The target was a bacterial tetratricopeptide repeat protein: MFGQWKKILVVAIVAFVLYMGCNSQTMLKTESFFRKENPNLAMTPKVCYFLGNIAYMTFRYQLAVSIIDRNLKDFPYAPGATNAEFRRALSYEKLGKYDTAIKYYEEFLFAHPKDNRYESVSNRVAKLKALHQES

The starting binder was a helical minibinder of 78 residues: SLREIAEEMLEGLFEFVNGGEMDKDDIEEINVEDSDDEDSEEEKARRRAELRRRRIIRVAGIFAVIAIILLLLVLEAL

The two are predicted to dock like this:
């Protein structure tokens, strides 16, 4: 049985690492490290898409689109790329950049005609065009 | 070993977050925005808040799994 101080220190280290993992700068450093130093590691695409998805899930849409754009450029066929394409378009919509969002939604529809989100995205594009285009 | 357990948990986490398990929420989010020509903006805002709350709960679960993975790795190093 070791002292309670060592338990507290271990918990504090774990909590601090989790906090830093959620920090935008730490996420970008981690992404850059894996992409630059370990591009051929099988885990690298998984980490990079994971970080983009965490940014998306925590409502940091500007960060999410920046990470996702790099991921789709570097790892276009990795598992999770299709979800990233959808989430990029949705993130631009949340940022209020409707023309950009419509563009990426349409690219998603063109690239993935059998995706189960197809009908929902198609309806959304039509509605966005009606709301944010004058003619 | 603890490392092997942590690696398996990490792989499962990546599959859950990056894969299709989350796309049902994404579809529901789109459907809330589209379904409501007849609904007031207040009702639409309530549905968005519910989706937001559910996402926060899932993010908390994801971070709980990450904390467990990190703890296993720290214990392996000790």
């Amino acid at each position: 049985m070791f002292g309670q101080w060592k338990k507290i220190l271990v918990v504090a280290i774990v909590a601090f690492v989790l906090y830093m993992g959620c920090n935008s700068q730490t996420m970008l450093k981690t992404e850059s490290f894996f992409r630059k130093e370990n591009p051929n590691l099988a885990m690298t695409p998984k980490v990079c898409y994971f970080l983009g998805n965490i940014a998306y899930m925590t409502f940091r849409y500007q960060l999410a689109v920046s990470i996702i754009d790099r991921n789709l450029k570097d790892f276009p066929y990795a598992p999770g790329a299709t979800n990233a394409e959808f989430r990029r378009a949705l993130s631009y919509e949340k940022l209020g950049k409707y023309d950009t969002a419509i563009k990426y939604y349409e690219e998603f529809l063109f690239a993935h005609p059998k995706d189960n989100r197809y009908e929902s995205v198609s309806n959304r594009v039509a509605k966005l065009k009606a709301l944010h285009q004058e003619s | 070993s603890l490392r092997e357990i942590a690696e398996e948990m990490l792989e499962g986490l990546f599959e859950f977050v990056n894969g299709g398990e989350m796309d049902k929420d994404d579809i529901e989010e789109i459907n809330v925005e589209d379904s409501d020509d007849e609904d007031s903006e207040e009702e639409k805002a309530r549905r968005r808040a519910e989706l937001r709350r559910r996402r926060i709960i899932r993010v908390a679960g994801i971070f709980a799994v990450i904390a467990i993975i990190l703890l296993l790795l720290v214990l392996e190093a000790l």

The site ran across several target helices. Binder helix 1 lay against a largely hydrophobic patch around target M43, V47 and F50. Helix 2 followed target F86 and L90 and a basic stretch including R87, R117, R124 and K127. Helix 3 covered target Y56 to F59 and reached toward the target's N-terminal helix.

All structures and binding effects here were computed, not measured. Each round was compared with the template, meaning the best design up to that point. Changes came in pairs, so attributing an outcome to either one is an inference.

## Round 1: positions 36 and 55

The binder received D to E at position 36, in a loop, and R to L at position 55, in helix 3. D36 had only grazed target K127, while R55 had packed against target Y56, M57 and F59 and hydrogen-bonded to Y56 and Y61.

The pair was predicted to be deleterious, and the template stayed. E36 gained a salt bridge to K127, but L55 touched only F59. Leucine has neither arginine's reach nor its hydrogen-bond donors, which probably outweighed the gain.

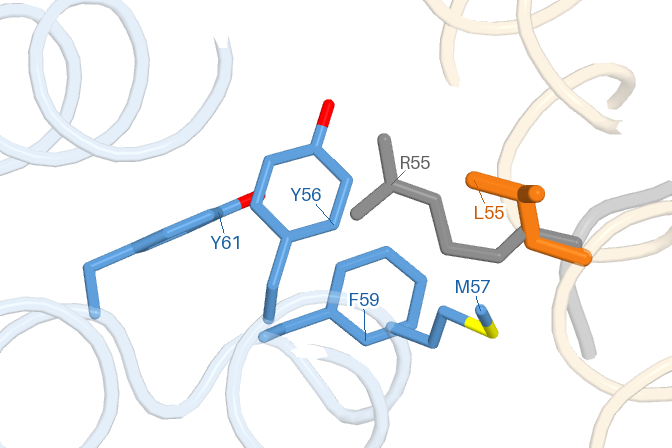
R to L at position 55 near target Y56, M57, F59 and Y61, with the old side chain gray, the new one orange and target residues blue. These views use one predicted model apiece and draw its polar contacts as dashes; the text follows the consensus of the predictions, so the two can differ.

## Round 2: positions 34 and 71

Next came D to N at position 34, in helix 2, and L to T at position 71, in helix 3. D34 had rested against target N123 and formed a salt bridge with R124. L71 had hardly met the target.

Computed binding went up, making this the template. N34 gave up the salt bridge but still packed against N123 and R124, and it hydrogen-bonded to the backbone of target S120. An amide can donate a hydrogen bond where a carboxylate cannot, which may have helped. T71 stayed peripheral.

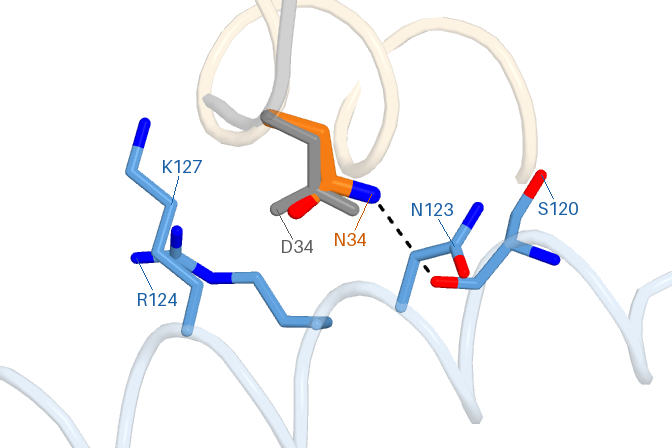
D to N at position 34, beside target S120, N123, R124 and K127.

## Round 3: positions 33 and 36

This round combined E to R at position 33, in helix 2, with D to E at position 36. E33 had lain against target R124, and in this template D36 formed a salt bridge with target K127.

The result was predicted to be neutral and was not carried forward. R33 paired with target E93 but also brought positive charge near K94 and R124, while E36 held no lasting contact. Gains and losses may have cancelled.

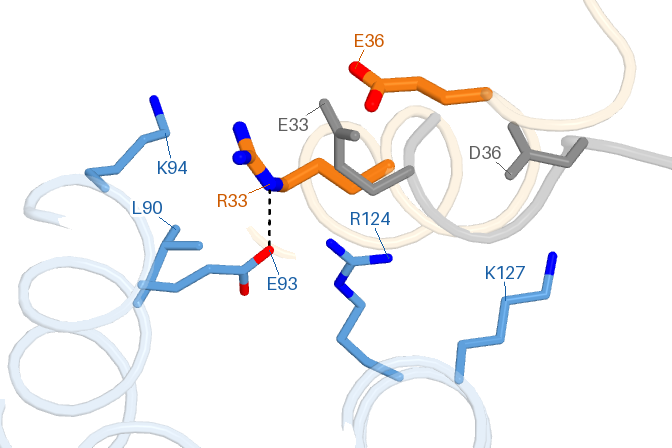
E to R at position 33 and D to E at position 36, with target L90, E93, K94, R124 and K127.

## Round 4: positions 14 and 17

Helix 1 took F to W at position 14 and V to Q at position 17. F14 had nestled among target M43, K46, V47 and F50, and V17 had leaned on F50 and N53.

This design ranked far lower and was dropped. Q17 added a side-chain hydrogen bond to N53, but W14 touched only K46 and P79, and binder N18 lost its bonds to the backbone of K46 and F50. Tryptophan was probably too bulky for the patch.

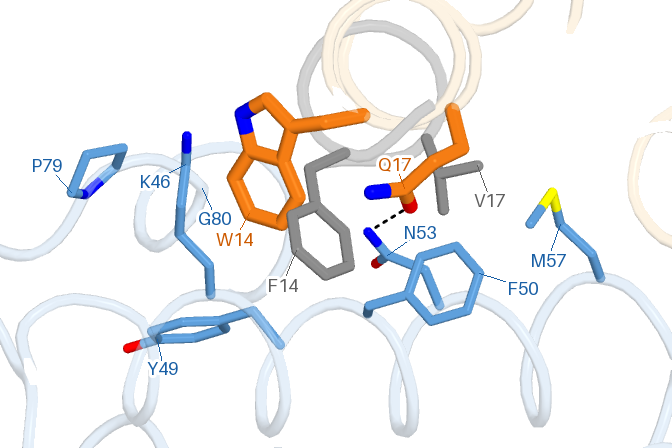
V to Q at position 17 and F to W at position 14, with target K46, Y49, F50, N53, M57, P79 and G80.

## Round 5: positions 23 and 24

The changes were D to T at position 23 and K to A at position 24, both in helix 2. D23 had formed a salt bridge with target R117, whereas K24 had no persistent partner.

The variant was superior by the score and became the template. T23 hydrogen-bonded to R117 and packed against target N83 and F86, a double role suited to threonine's hydroxyl and methyl groups. A24 made no lasting contact, though alanine may have steadied the helix.

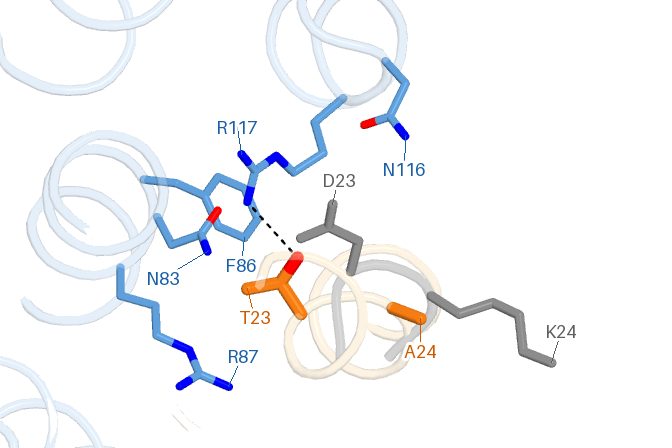
D to T at position 23 and K to A at position 24, near target N83, F86, R87, N116 and R117.

## Round 6: positions 20 and 22

The start of helix 2 received G to P at position 20 and M to L at position 22. G20 had brushed target N83, and M22 had rested on target M57.

The pair was predicted to be beneficial and was carried forward. P20 remained marginal and L22 still lay on M57, so contacts did not explain the gain. Both residues are less flexible than those they replaced, and proline suits a helix's first turn, so stiffening was a plausible cause.

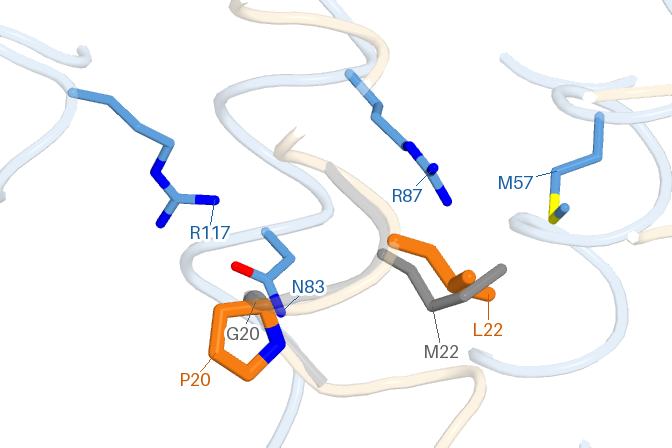
M to L at position 22 and G to P at position 20, near target M57, N83, R87 and R117.

## Round 7: positions 20 and 26

Here P to H at position 20 accompanied D to A at position 26. P20 had skimmed target N83 and R117. D26, in helix 2, had a salt bridge to target R87, a hydrogen bond to Y56 and packing against F86 and L90.

Computed binding fell sharply, so the template stood. H20 was as marginal as proline, but A26 retained only F86. Losing the carboxylate that linked R87 and Y56 was the likeliest cause.

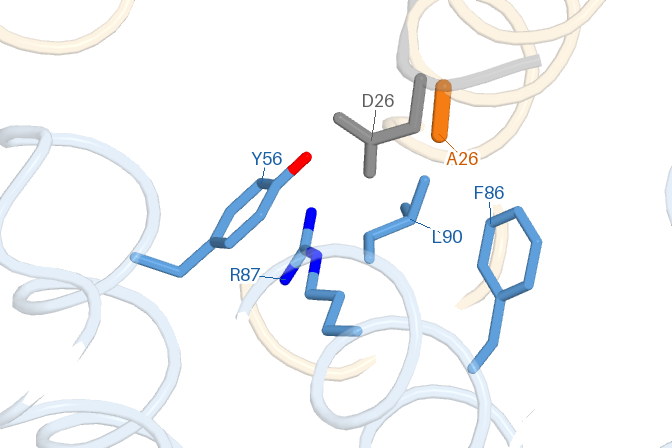
D to A at position 26, among target Y56, F86, R87 and L90.

## Round 8: positions 18 and 62

This round made N to I at position 18, in helix 1, and I to D at position 62, in helix 3. N18 had hydrogen-bonded to target N53 and the backbone of K46 and F50. I62 had packed against target F50, I54 and M57.

The design was expected to be a much weaker binder and was discarded. I18 lost those hydrogen bonds and lay against P79 and G80 instead, while D62 kept only F50. Removing a polar anchor and placing a charge on a greasy surface could each have hurt.

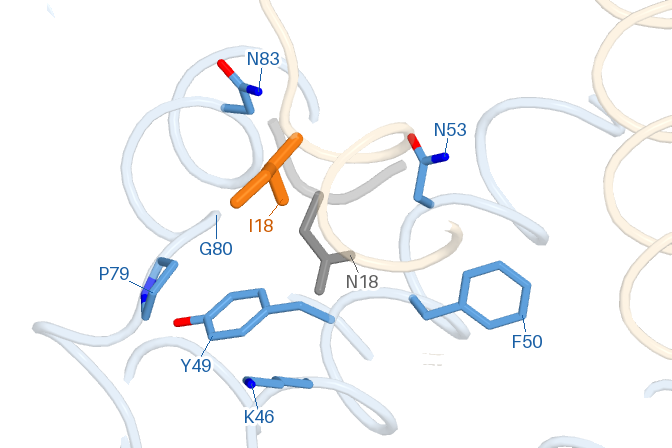
N to I at position 18, with target K46, Y49, F50, N53, P79, G80 and N83.

## Round 9: positions 13 and 14

Helix 1 received L to V at position 13 and F to L at position 14. L13 had touched target F50, and F14 had covered M43, K46, V47 and F50.

The ranking was about level, and the template was retained. V13 drew away from the target, but L14 kept all of phenylalanine's partners. Position 14 apparently needed a hydrophobic fit more than an aromatic ring.

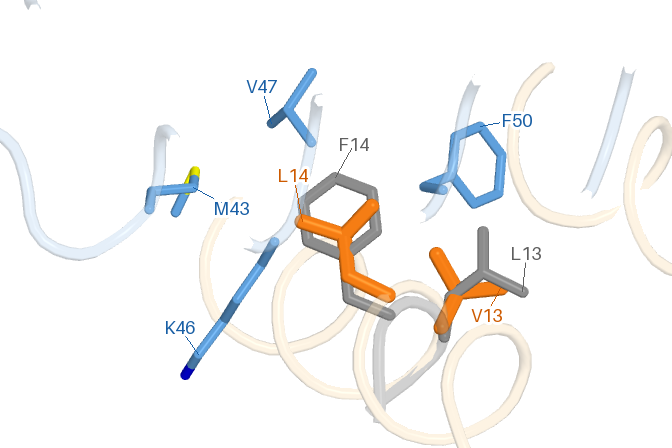
F to L at position 14 and L to V at position 13, beside target M43, K46, V47 and F50.

## Round 10: positions 18 and 55

N to L at position 18 was paired with R to I at position 55. N18 had bonded to target K46, F50 and N53, and R55 to target Y56 and Y61.

The combination was predicted to be strongly deleterious and was not kept. L18 packed against K46 and Y49, and I55 against M57 and F59, but neither side chain could hydrogen-bond. Hydrophobic contact seemed a poor substitute for those polar links.

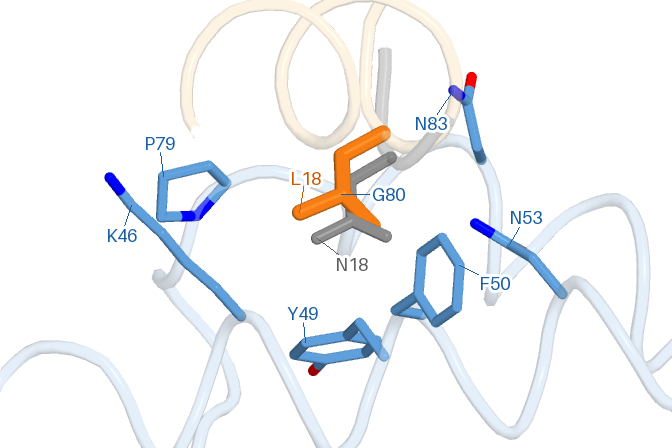
N to L at position 18, with target K46, Y49, F50, N53, P79, G80 and N83.

## Round 11: positions 55 and 66

Helix 3 took R to Q at position 55 and I to R at position 66. R55 had spanned target Y56, M57, F59 and Y61, and I66 had lain against target V17 and F50.

The variant ranked far below the template, which remained. Q55 reached only F59, suggesting that polarity without arginine's length was not enough. R66 scarcely touched the target, and its charge was probably ill suited to that nonpolar surface.

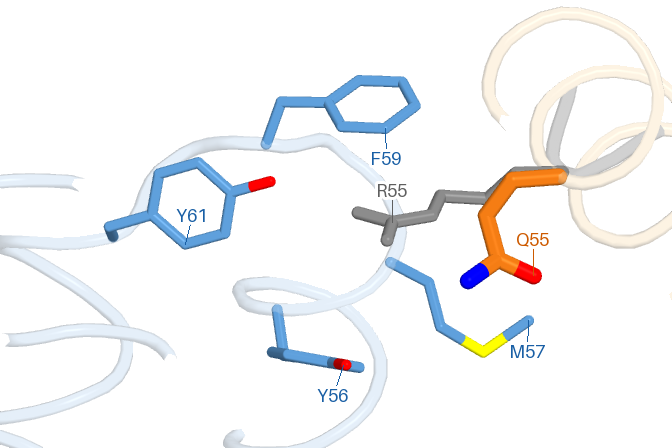
R to Q at position 55, near target Y56, M57, F59 and Y61.

## Round 12: positions 13 and 22

The binder received L to M at position 13 and L to M at position 22. L13 had contacted target F50, and L22 target M57.

The result was inferior by the score and was set aside. Both methionines kept those partners, so their direct contacts offered no explanation. Binder N18 did lose its bond to the backbone of target K46, perhaps because the more flexible side chains let helix 1 shift.

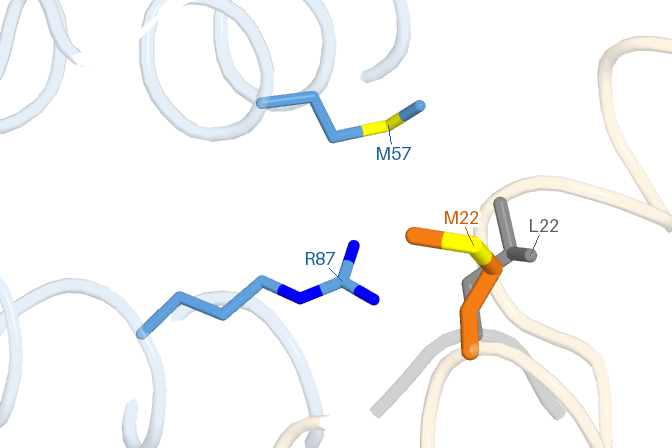
L to M at position 22, beside target M57 and R87.

## Round 13: positions 55 and 62

R to F at position 55 came with I to T at position 62. R55 had both packed and hydrogen-bonded around target Y56, and I62 had covered target F50, I54 and M57.

Computed binding dropped steeply, leaving the template in place. F55 preserved the packing on Y56, M57 and F59 without the hydrogen bonds. T62, like aspartate earlier, touched only F50. Lost polar bonds and thinner hydrophobic cover may both have contributed.

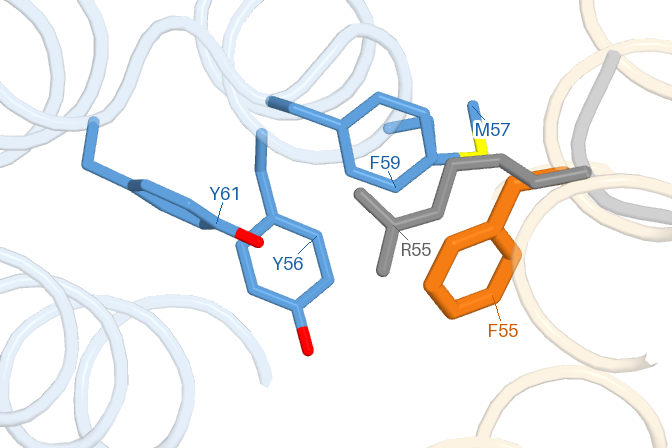
R to F at position 55, against target Y56, M57, F59 and Y61.

## Round 14: positions 14 and 55

This round made F to V at position 14 and R to M at position 55. F14 had sat against target M43, K46, V47 and F50, and R55 had bridged target Y56 and Y61.

A much weaker binder was predicted, and the pair was dropped. V14 no longer reached V47, so valine may have been too small. M55 lay on M57 and F59 but, like every other replacement there, lacked arginine's hydrogen bonds.

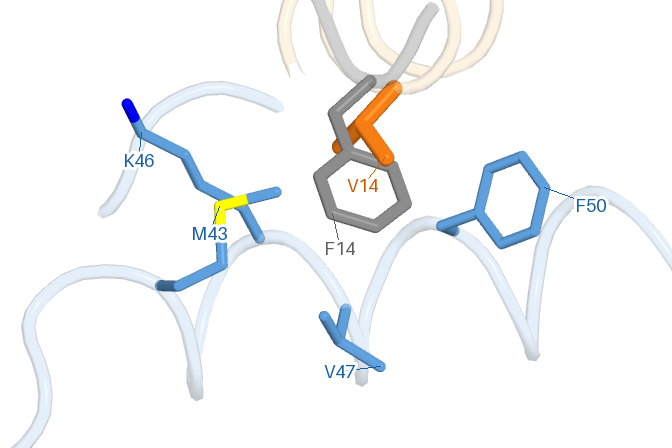
F to V at position 14, beside target M43, K46, V47 and F50.

## Round 15: positions 20 and 23

Helix 2 received P to S at position 20 and T to W at position 23. P20 had been at the rim of the interface, while T23 had touched target N83 and F86 and bonded to R117.

The design ranked much lower and was not adopted. S20 only grazed N83, and W23 lay against N116 and R117, away from F86. The large ring probably did not fit threonine's niche, and losing proline may have loosened the helix.

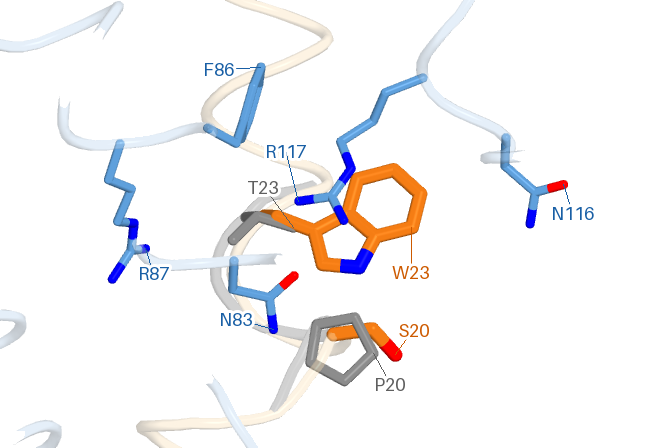
T to W at position 23 and P to S at position 20, near target N83, F86, R87, N116 and R117.

## Round 16: positions 22 and 34

L to R at position 22 was combined with N to Y at position 34. L22 had packed against target M57, and N34 against N123 and R124, with a bond to the S120 backbone.

These changes were predicted to be highly deleterious, and the template held. R22 left M57 and bonded to target R87 through its backbone alone. Y34 touched N123 and K127 but lost S120 and R124. Charge at 22 and bulk at 34 were both plausible causes.

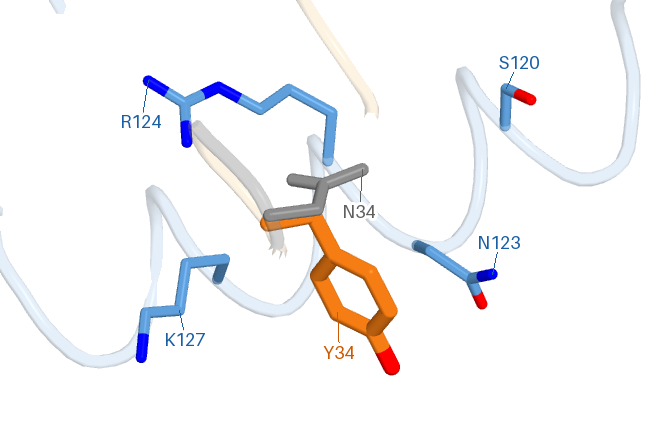
N to Y at position 34, with target S120, N123, R124 and K127.

## What the predictions favored

The best design came from round 6 and carried P20, L22, T23, A24, N34 and T71. It ranked far above the start, with a confidently predicted interface: SLREIAEEMLEGLFEFVNGPELTADDIEEINVENSDDEDSEEEKARRRAELRRRRIIRVAGIFAVIAIILTLLVLEAL

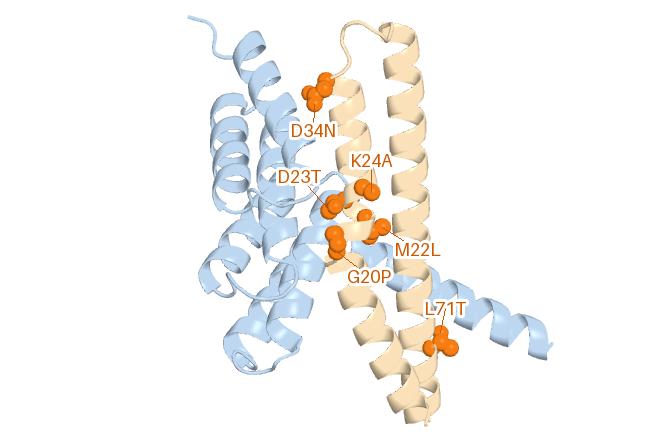
The final complex, with the target pale blue, the binder pale orange and the side chains that differ from the start as orange spheres.

The predictions favored hydrophobic cover for target F50 and its surroundings: phenylalanine or leucine at binder position 14, leucine at 22, and isoleucine at 62 and 66. They also favored keeping the polar anchors, with binder N18 bonding to target N53 and nearby backbone, D26 to R87 and Y56, and R55 to Y56 and Y61. Along helix 2, small neutral polar residues at 23 and 34 featured in the gains despite the basic target surface, as did proline at 20.

Although no change was tested alone, the patterns to avoid were replacing those anchors, putting charge at 22, 62 or 66, shrinking 14 to valine or 62 to threonine, and placing tryptophan at 14 or 23 or tyrosine at 34.